A valine stands among charged neighbours on a helix of the target, an RWD domain-containing protein from Protostomia, and the starting nanobody closes around it. The structures discussed here are computed, and every effect on binding is a prediction drawn from them rather than a measurement.

The target sequence is: MACLARLKEDIRVLETAFPRVHNRFQVLTATVDELTCRFIGRNGEKFDVQANITETYPQTAPIWFSDSEDASTLGIVGELANTKPEQFNILYQTKLLIEGYADSMI

The starting nanobody is: EVQLVESGGGVVQPGGSLRLSCVASRITVSMDNMAWYRQTPGNQRDWLATITPYDIEFYADSVKGRFTVSRDNAKNTVYLQMNSLRPEDTALYYCRDLNGDYWGQGTLVTVSS

Residues are numbered sequentially along each chain, not by an antibody convention. The valine is the target's Val13, which shares a helix with Arg6, Glu9, Asp10 and Arg12, while a second helix presents Leu91, Tyr92 and Lys95. The binder's CDR2 loop spans both helices, and its CDR3 meets the first. Each design edits the binder and is compared with the baseline, the best design so far.

The first design changes tyrosine 54 to phenylalanine and phenylalanine 58 to tyrosine, and the variant is predicted to bind the target far worse. No reliable pose emerges. In the baseline, the binder's Tyr54 hydrogen-bonds to the target's Asp10, while Phe58 lies among the target's Val13, Leu14, Ala17, Phe18 and Leu91. The edits remove a hydroxyl from a polar partner and add one to nonpolar surroundings, and either could be costly.

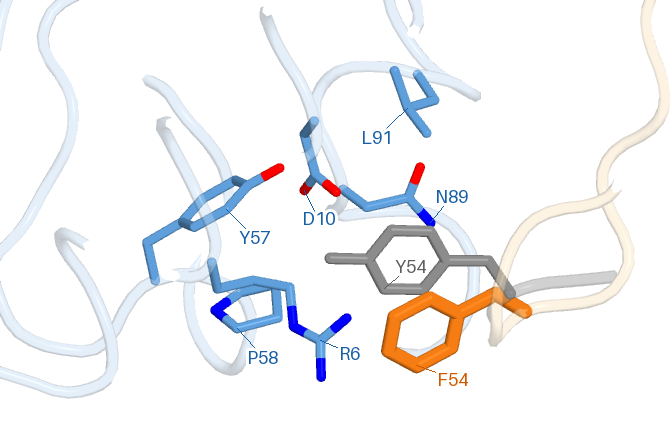
Tyrosine 54 to phenylalanine, overlaid on the earlier pose, with the old side chain gray, the new one orange and the target's residues, including Asp10 and Leu91, blue. Dashes in these pictures mark polar contacts in a single prediction; the description keeps to bonds found in a majority of the models.

With leucine 98 to asparagine and asparagine 99 to glycine, the modelled grip on the target neither tightens nor loosens appreciably. Both new CDR3 residues only graze the target's Glu9. The binder loses hydrogen bonds from the Leu98 backbone to Arg12 and from Asn33 to the Glu9 backbone, but its Met31 backbone gains one to Arg6, which may compensate. The baseline stays.

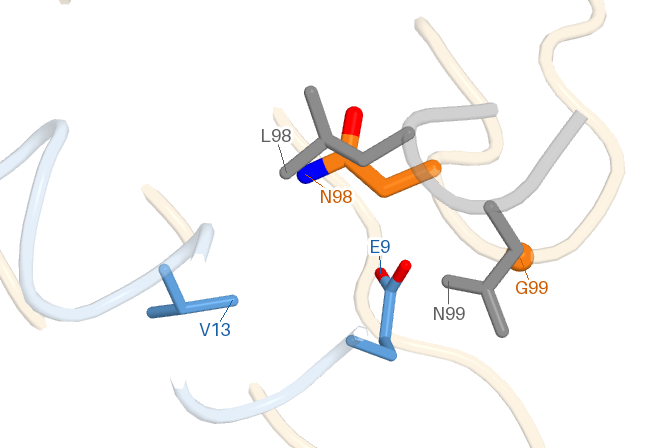
Leucine 98 to asparagine and asparagine 99 to glycine, near the target's Glu9 and Val13.

The binder with asparagine 33 to alanine and threonine 52 to histidine should bind far less avidly than the baseline. Both original residues touch the target's Val13, and the variant cannot be placed with confidence. Alanine gives up a hydrogen bond and histidine may crowd the valine, though the two effects cannot be separated.

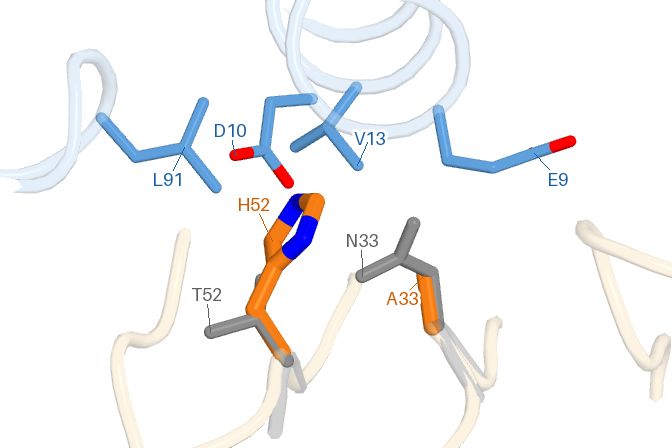
Asparagine 33 to alanine and threonine 52 to histidine, overlaid on the earlier pose near the target's Glu9 and Val13.

The mutant carrying glutamate 57 to isoleucine and phenylalanine 58 to asparagine is expected to bind much less avidly than the baseline. Its pose is uncertain. The binder's Glu57 bonds to the target's Lys95 through its backbone, which isoleucine could also do, so replacing the nonpolar ring at 58 with a small amide is the likelier, though unproven, cause.

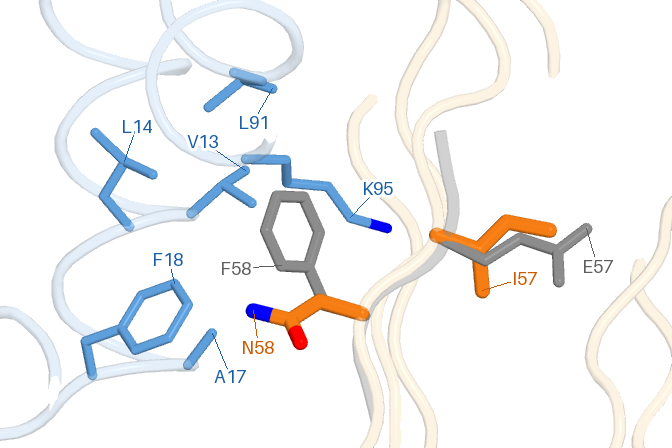
Glutamate 57 to isoleucine and phenylalanine 58 to asparagine, overlaid on the earlier pose near the target's Phe18, Leu91 and Lys95.

For aspartate 101 to threonine, predicted affinity rises, and this design becomes the baseline. Neither residue makes steady contact with the target. Elsewhere, the binder's Ile56 reaches the target's Lys95, and Leu98 trades its backbone bond to Arg12 for contact with Val13. The benefit seems indirect, and the contacts do not establish its cause.

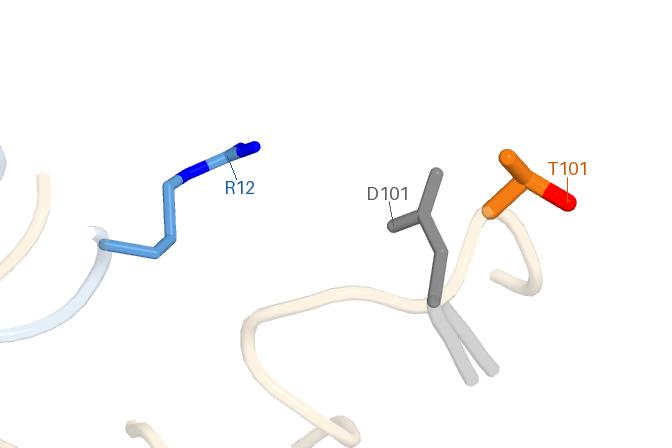
Aspartate 101 to threonine, with the target's Arg12.

The variant with methionine 31 to serine and isoleucine 56 to leucine is predicted to bind better, and both edits are carried forward. Where methionine only brushes the target's Arg6, serine forms a backbone hydrogen bond to it. Leucine keeps isoleucine's contacts with the target's Leu91, Tyr92 and Lys95, while the binder's Phe58 loses touch with Leu14. Either the new bond or a better-fitting hydrocarbon could account for the gain.

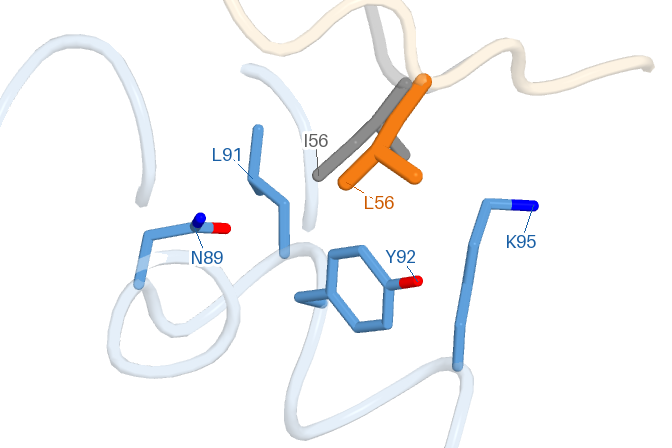
Isoleucine 56 to leucine, beside the target's Leu91, Tyr92 and Lys95.

With tyrosine 54 to threonine, the computed grip loosens sharply. No dependable pose remains. Tyrosine bonds to the target's Asp10 and rests against Arg6, Asn89 and Leu91. Threonine also has a hydroxyl, but it probably lacks both the reach for that bond and the ring's broad surface.

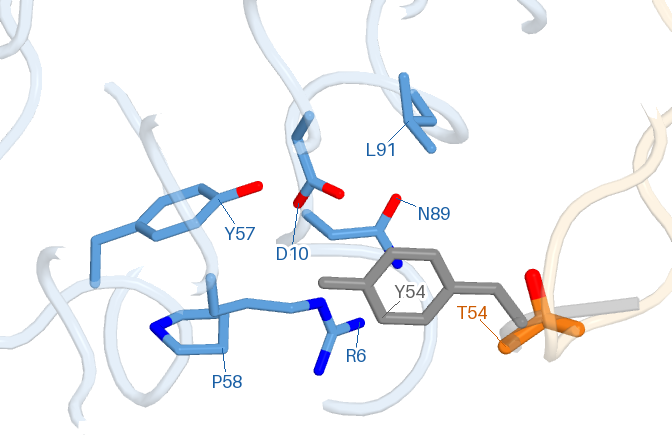
Tyrosine 54 to threonine, near the target's Arg6, Asp10, Asn89 and Leu91.

The binder with phenylalanine 58 to tyrosine alone should bind far less avidly than the baseline. The ring still meets the target's Val13, Ala17 and Phe18 but loses Leu91 and Lys95, suggesting that this largely nonpolar hollow accommodates a hydroxyl poorly. This edit could by itself explain the first design's result.

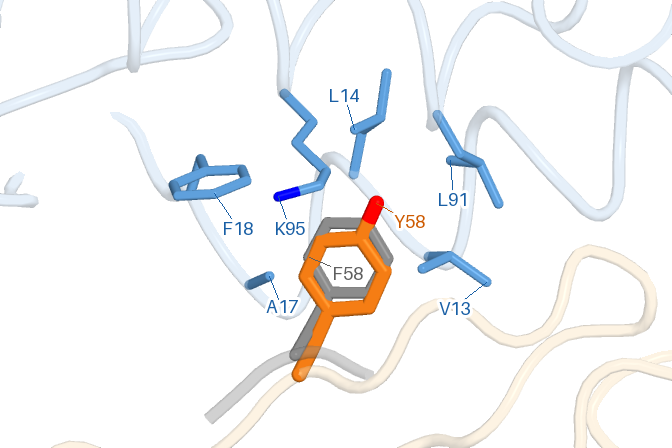
Phenylalanine 58 to tyrosine, among the target's Val13, Ala17, Phe18, Leu91 and Lys95.

The mutant with threonine 52 to serine and proline 53 to valine should bind more avidly than the baseline, and replaces it. Serine gives up the target's Val13 and only skims Leu91, whereas valine settles against Arg6, which proline hardly reaches. That contact or greater freedom in the loop may be responsible, but neither edit is tested alone.

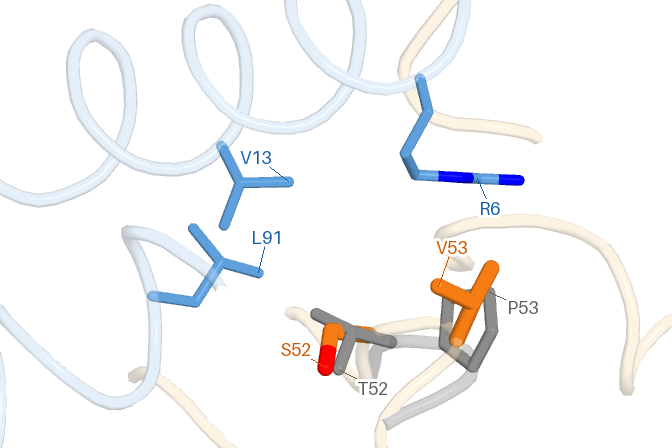
Threonine 52 to serine and proline 53 to valine, near the target's Arg6, Val13 and Leu91.

For tyrosine 54 to glycine, predicted affinity falls. Without a side chain, the position loses the target's Asp10, Asn89 and Leu91 and merely brushes Ala102. The pose shifts and the binder's Leu56 leaves the target's Lys95, which suggests that the tyrosine helps position the whole loop.

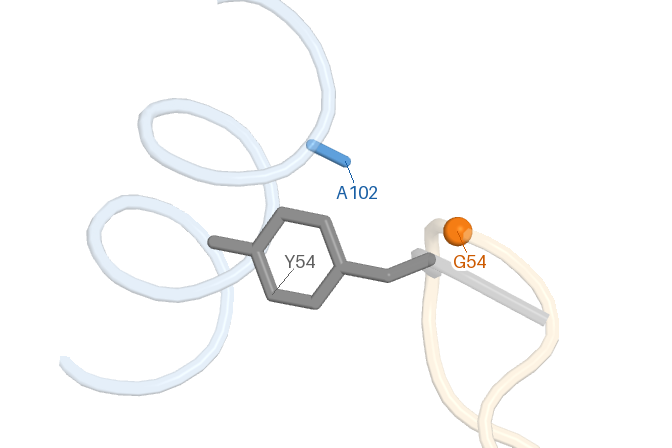
Tyrosine 54 to glycine near the target's Ala102, with the old binder overlaid on the new pose.

The leucine 56 to glycine variant is predicted to bind far worse, and it finds no convincing pose. Leucine covers the target's Leu91, Tyr92 and Lys95. Glycine presumably leaves this helical surface bare and makes the loop more flexible.

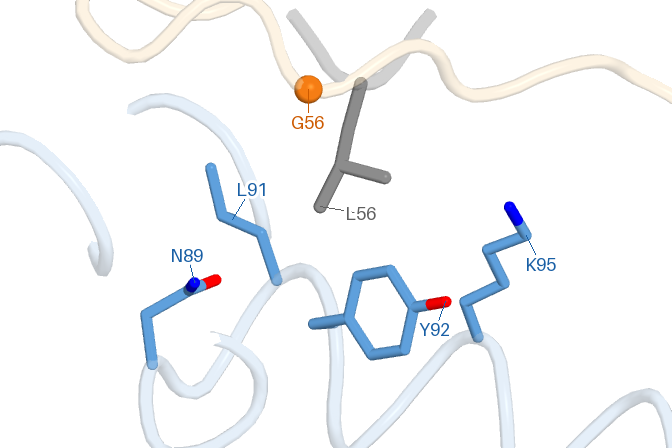
Leucine 56 to glycine, beside the target's Leu91, Tyr92 and Lys95.

With tyrosine 54 to arginine and leucine 98 to tyrosine, the modelled grip loosens greatly. The binder's placement becomes unreliable. Arginine might in principle pair with the target's Asp10, but it lacks the aromatic ring and brings positive charge near Arg6. Tyrosine may also be too bulky where leucine lies against the target's Arg12 and Val13.

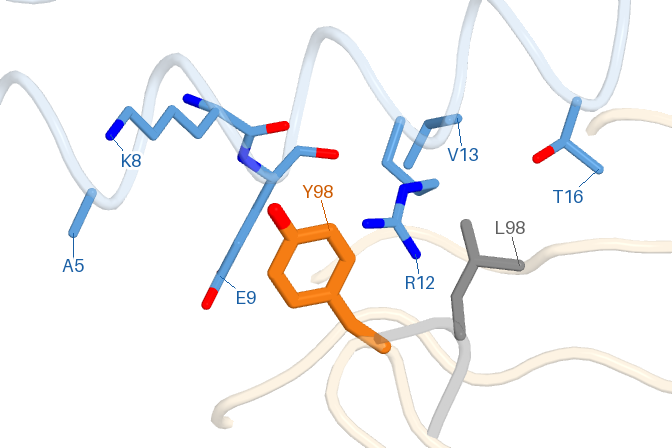
Leucine 98 to tyrosine, overlaid on the earlier pose near the target's Glu9, Arg12 and Val13.

The binder with tyrosine 54 to threonine, now made on the current baseline, should bind far less avidly. Threonine loses the target's Asp10, Asn89 and Leu91 and only grazes Tyr92, and the binder's Leu98 leaves Arg12. New hydrogen bonds from the binder's Ser31 backbone to Arg6 and from Asn99 to Glu9 apparently cannot make up the loss. The contacts do not explain why threonine costs more than glycine.

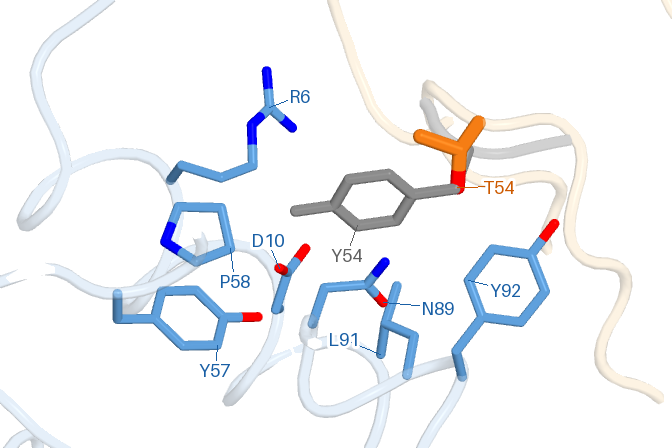
Tyrosine 54 to threonine, near the target's Asp10, Asn89, Leu91 and Tyr92.

The mutant with asparagine 33 to glutamine and tyrosine 54 to serine is expected to bind much less avidly than the baseline. It adopts a different pose, in which residue 33 moves from the target's Val13 to Lys95 and the serine lightly touches the target's Glu99 and Ala102. Losing the tyrosine could suffice, although the longer amide may contribute.

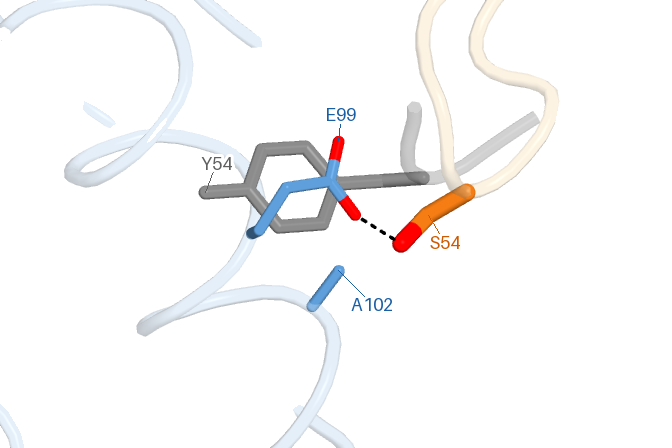
Tyrosine 54 to serine near the target's Glu99 and Ala102, with the old binder overlaid on the new pose.

For asparagine 33 to lysine, predicted affinity falls steeply, and no trustworthy pose is found. Asparagine sits against the target's Val13, where a long, charged side chain probably fits poorly despite the nearby acidic Glu9 and Asp10.

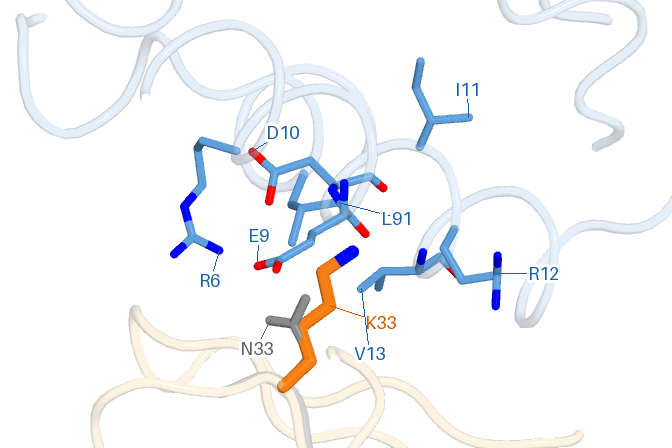
Asparagine 33 to lysine, overlaid on the earlier pose near the target's Glu9, Asp10 and Val13.

The variant with valine 53 to threonine and leucine 56 to lysine is predicted to bind far worse. Its pose is unresolved. Threonine adds polarity where valine meets the target's Arg6, and lysine puts a charge on a nonpolar patch next to the target's own Lys95. The latter looks more damaging, but the edits are not separated.

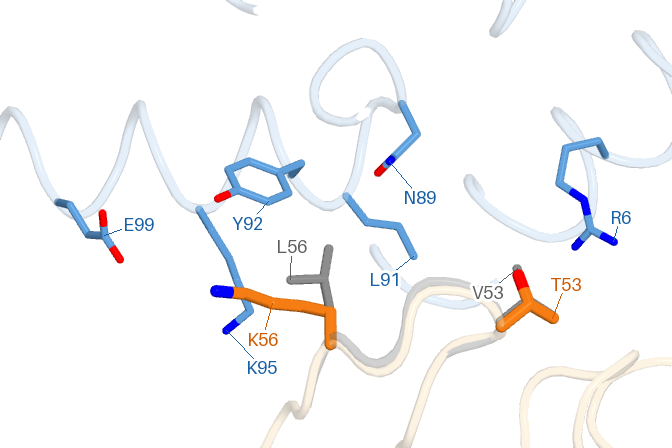
Valine 53 to threonine and leucine 56 to lysine, overlaid on the earlier pose near the target's Arg6, Leu91 and Lys95.

With tyrosine 54 to histidine and leucine 98 to lysine, the computed grip loosens drastically. Again the binder cannot be placed reliably. Histidine's shorter ring may fail to reach the target's Asp10, while lysine brings a like charge toward Arg12, and either could be responsible.

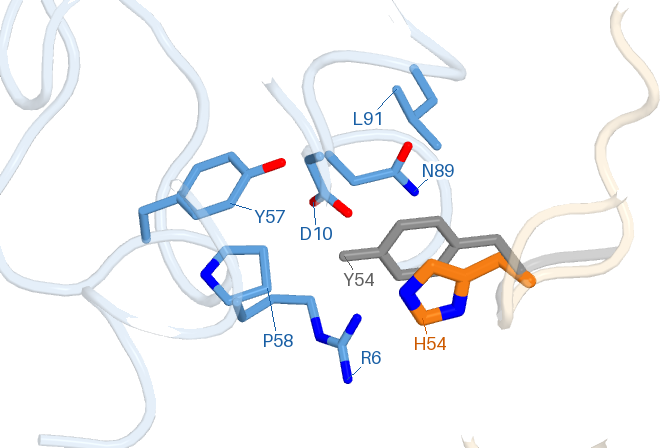
Tyrosine 54 to histidine, overlaid on the earlier pose near the target's Asp10, Asn89 and Leu91.

The best design overall is therefore the ninth, which combines methionine 31 to serine, threonine 52 to serine, proline 53 to valine, isoleucine 56 to leucine and aspartate 101 to threonine. It is predicted to bind far better than the start, and its interface is modelled with confidence.

Its sequence is: EVQLVESGGGVVQPGGSLRLSCVASRITVSSDNMAWYRQTPGNQRDWLATISVYDLEFYADSVKGRFTVSRDNAKNTVYLQMNSLRPEDTALYYCRDLNGTYWGQGTLVTVSS

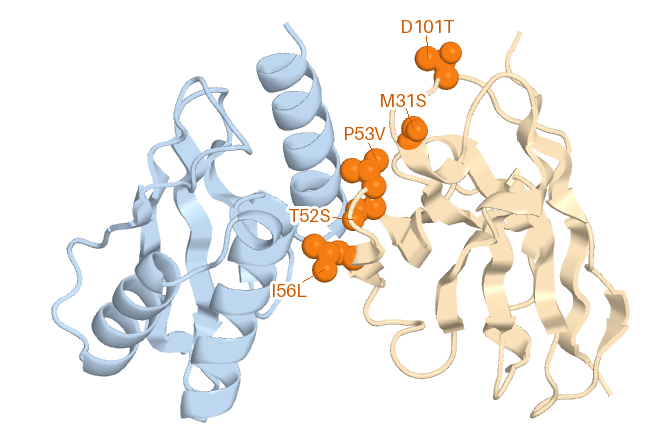
The final complex, with the target pale blue, the binder pale orange and the side chains that differ from the start as orange spheres.

The predictions favor a binder whose CDR2 carries the interface around the target's Leu91. They call for tyrosine at binder position 54 to bond with Asp10, an aliphatic side chain such as leucine at 56 to cover Leu91, Tyr92 and Lys95, and phenylalanine at 58 to fill the hollow by Val13, Ala17 and Phe18. The binder's compact Asn33 and Thr50 flank the target's Val13, and its framework Trp47 rests on Thr16 and Ala17. Gains come from the margins, with serine at 52 paired with valine at 53, serine at 31 paired with leucine at 56, and threonine at 101. The predictions argue against replacing Tyr54, adding a hydroxyl at 58, or placing glycine at 56 or lysine at 33, and, less certainly, against positive charge at 56 or 98.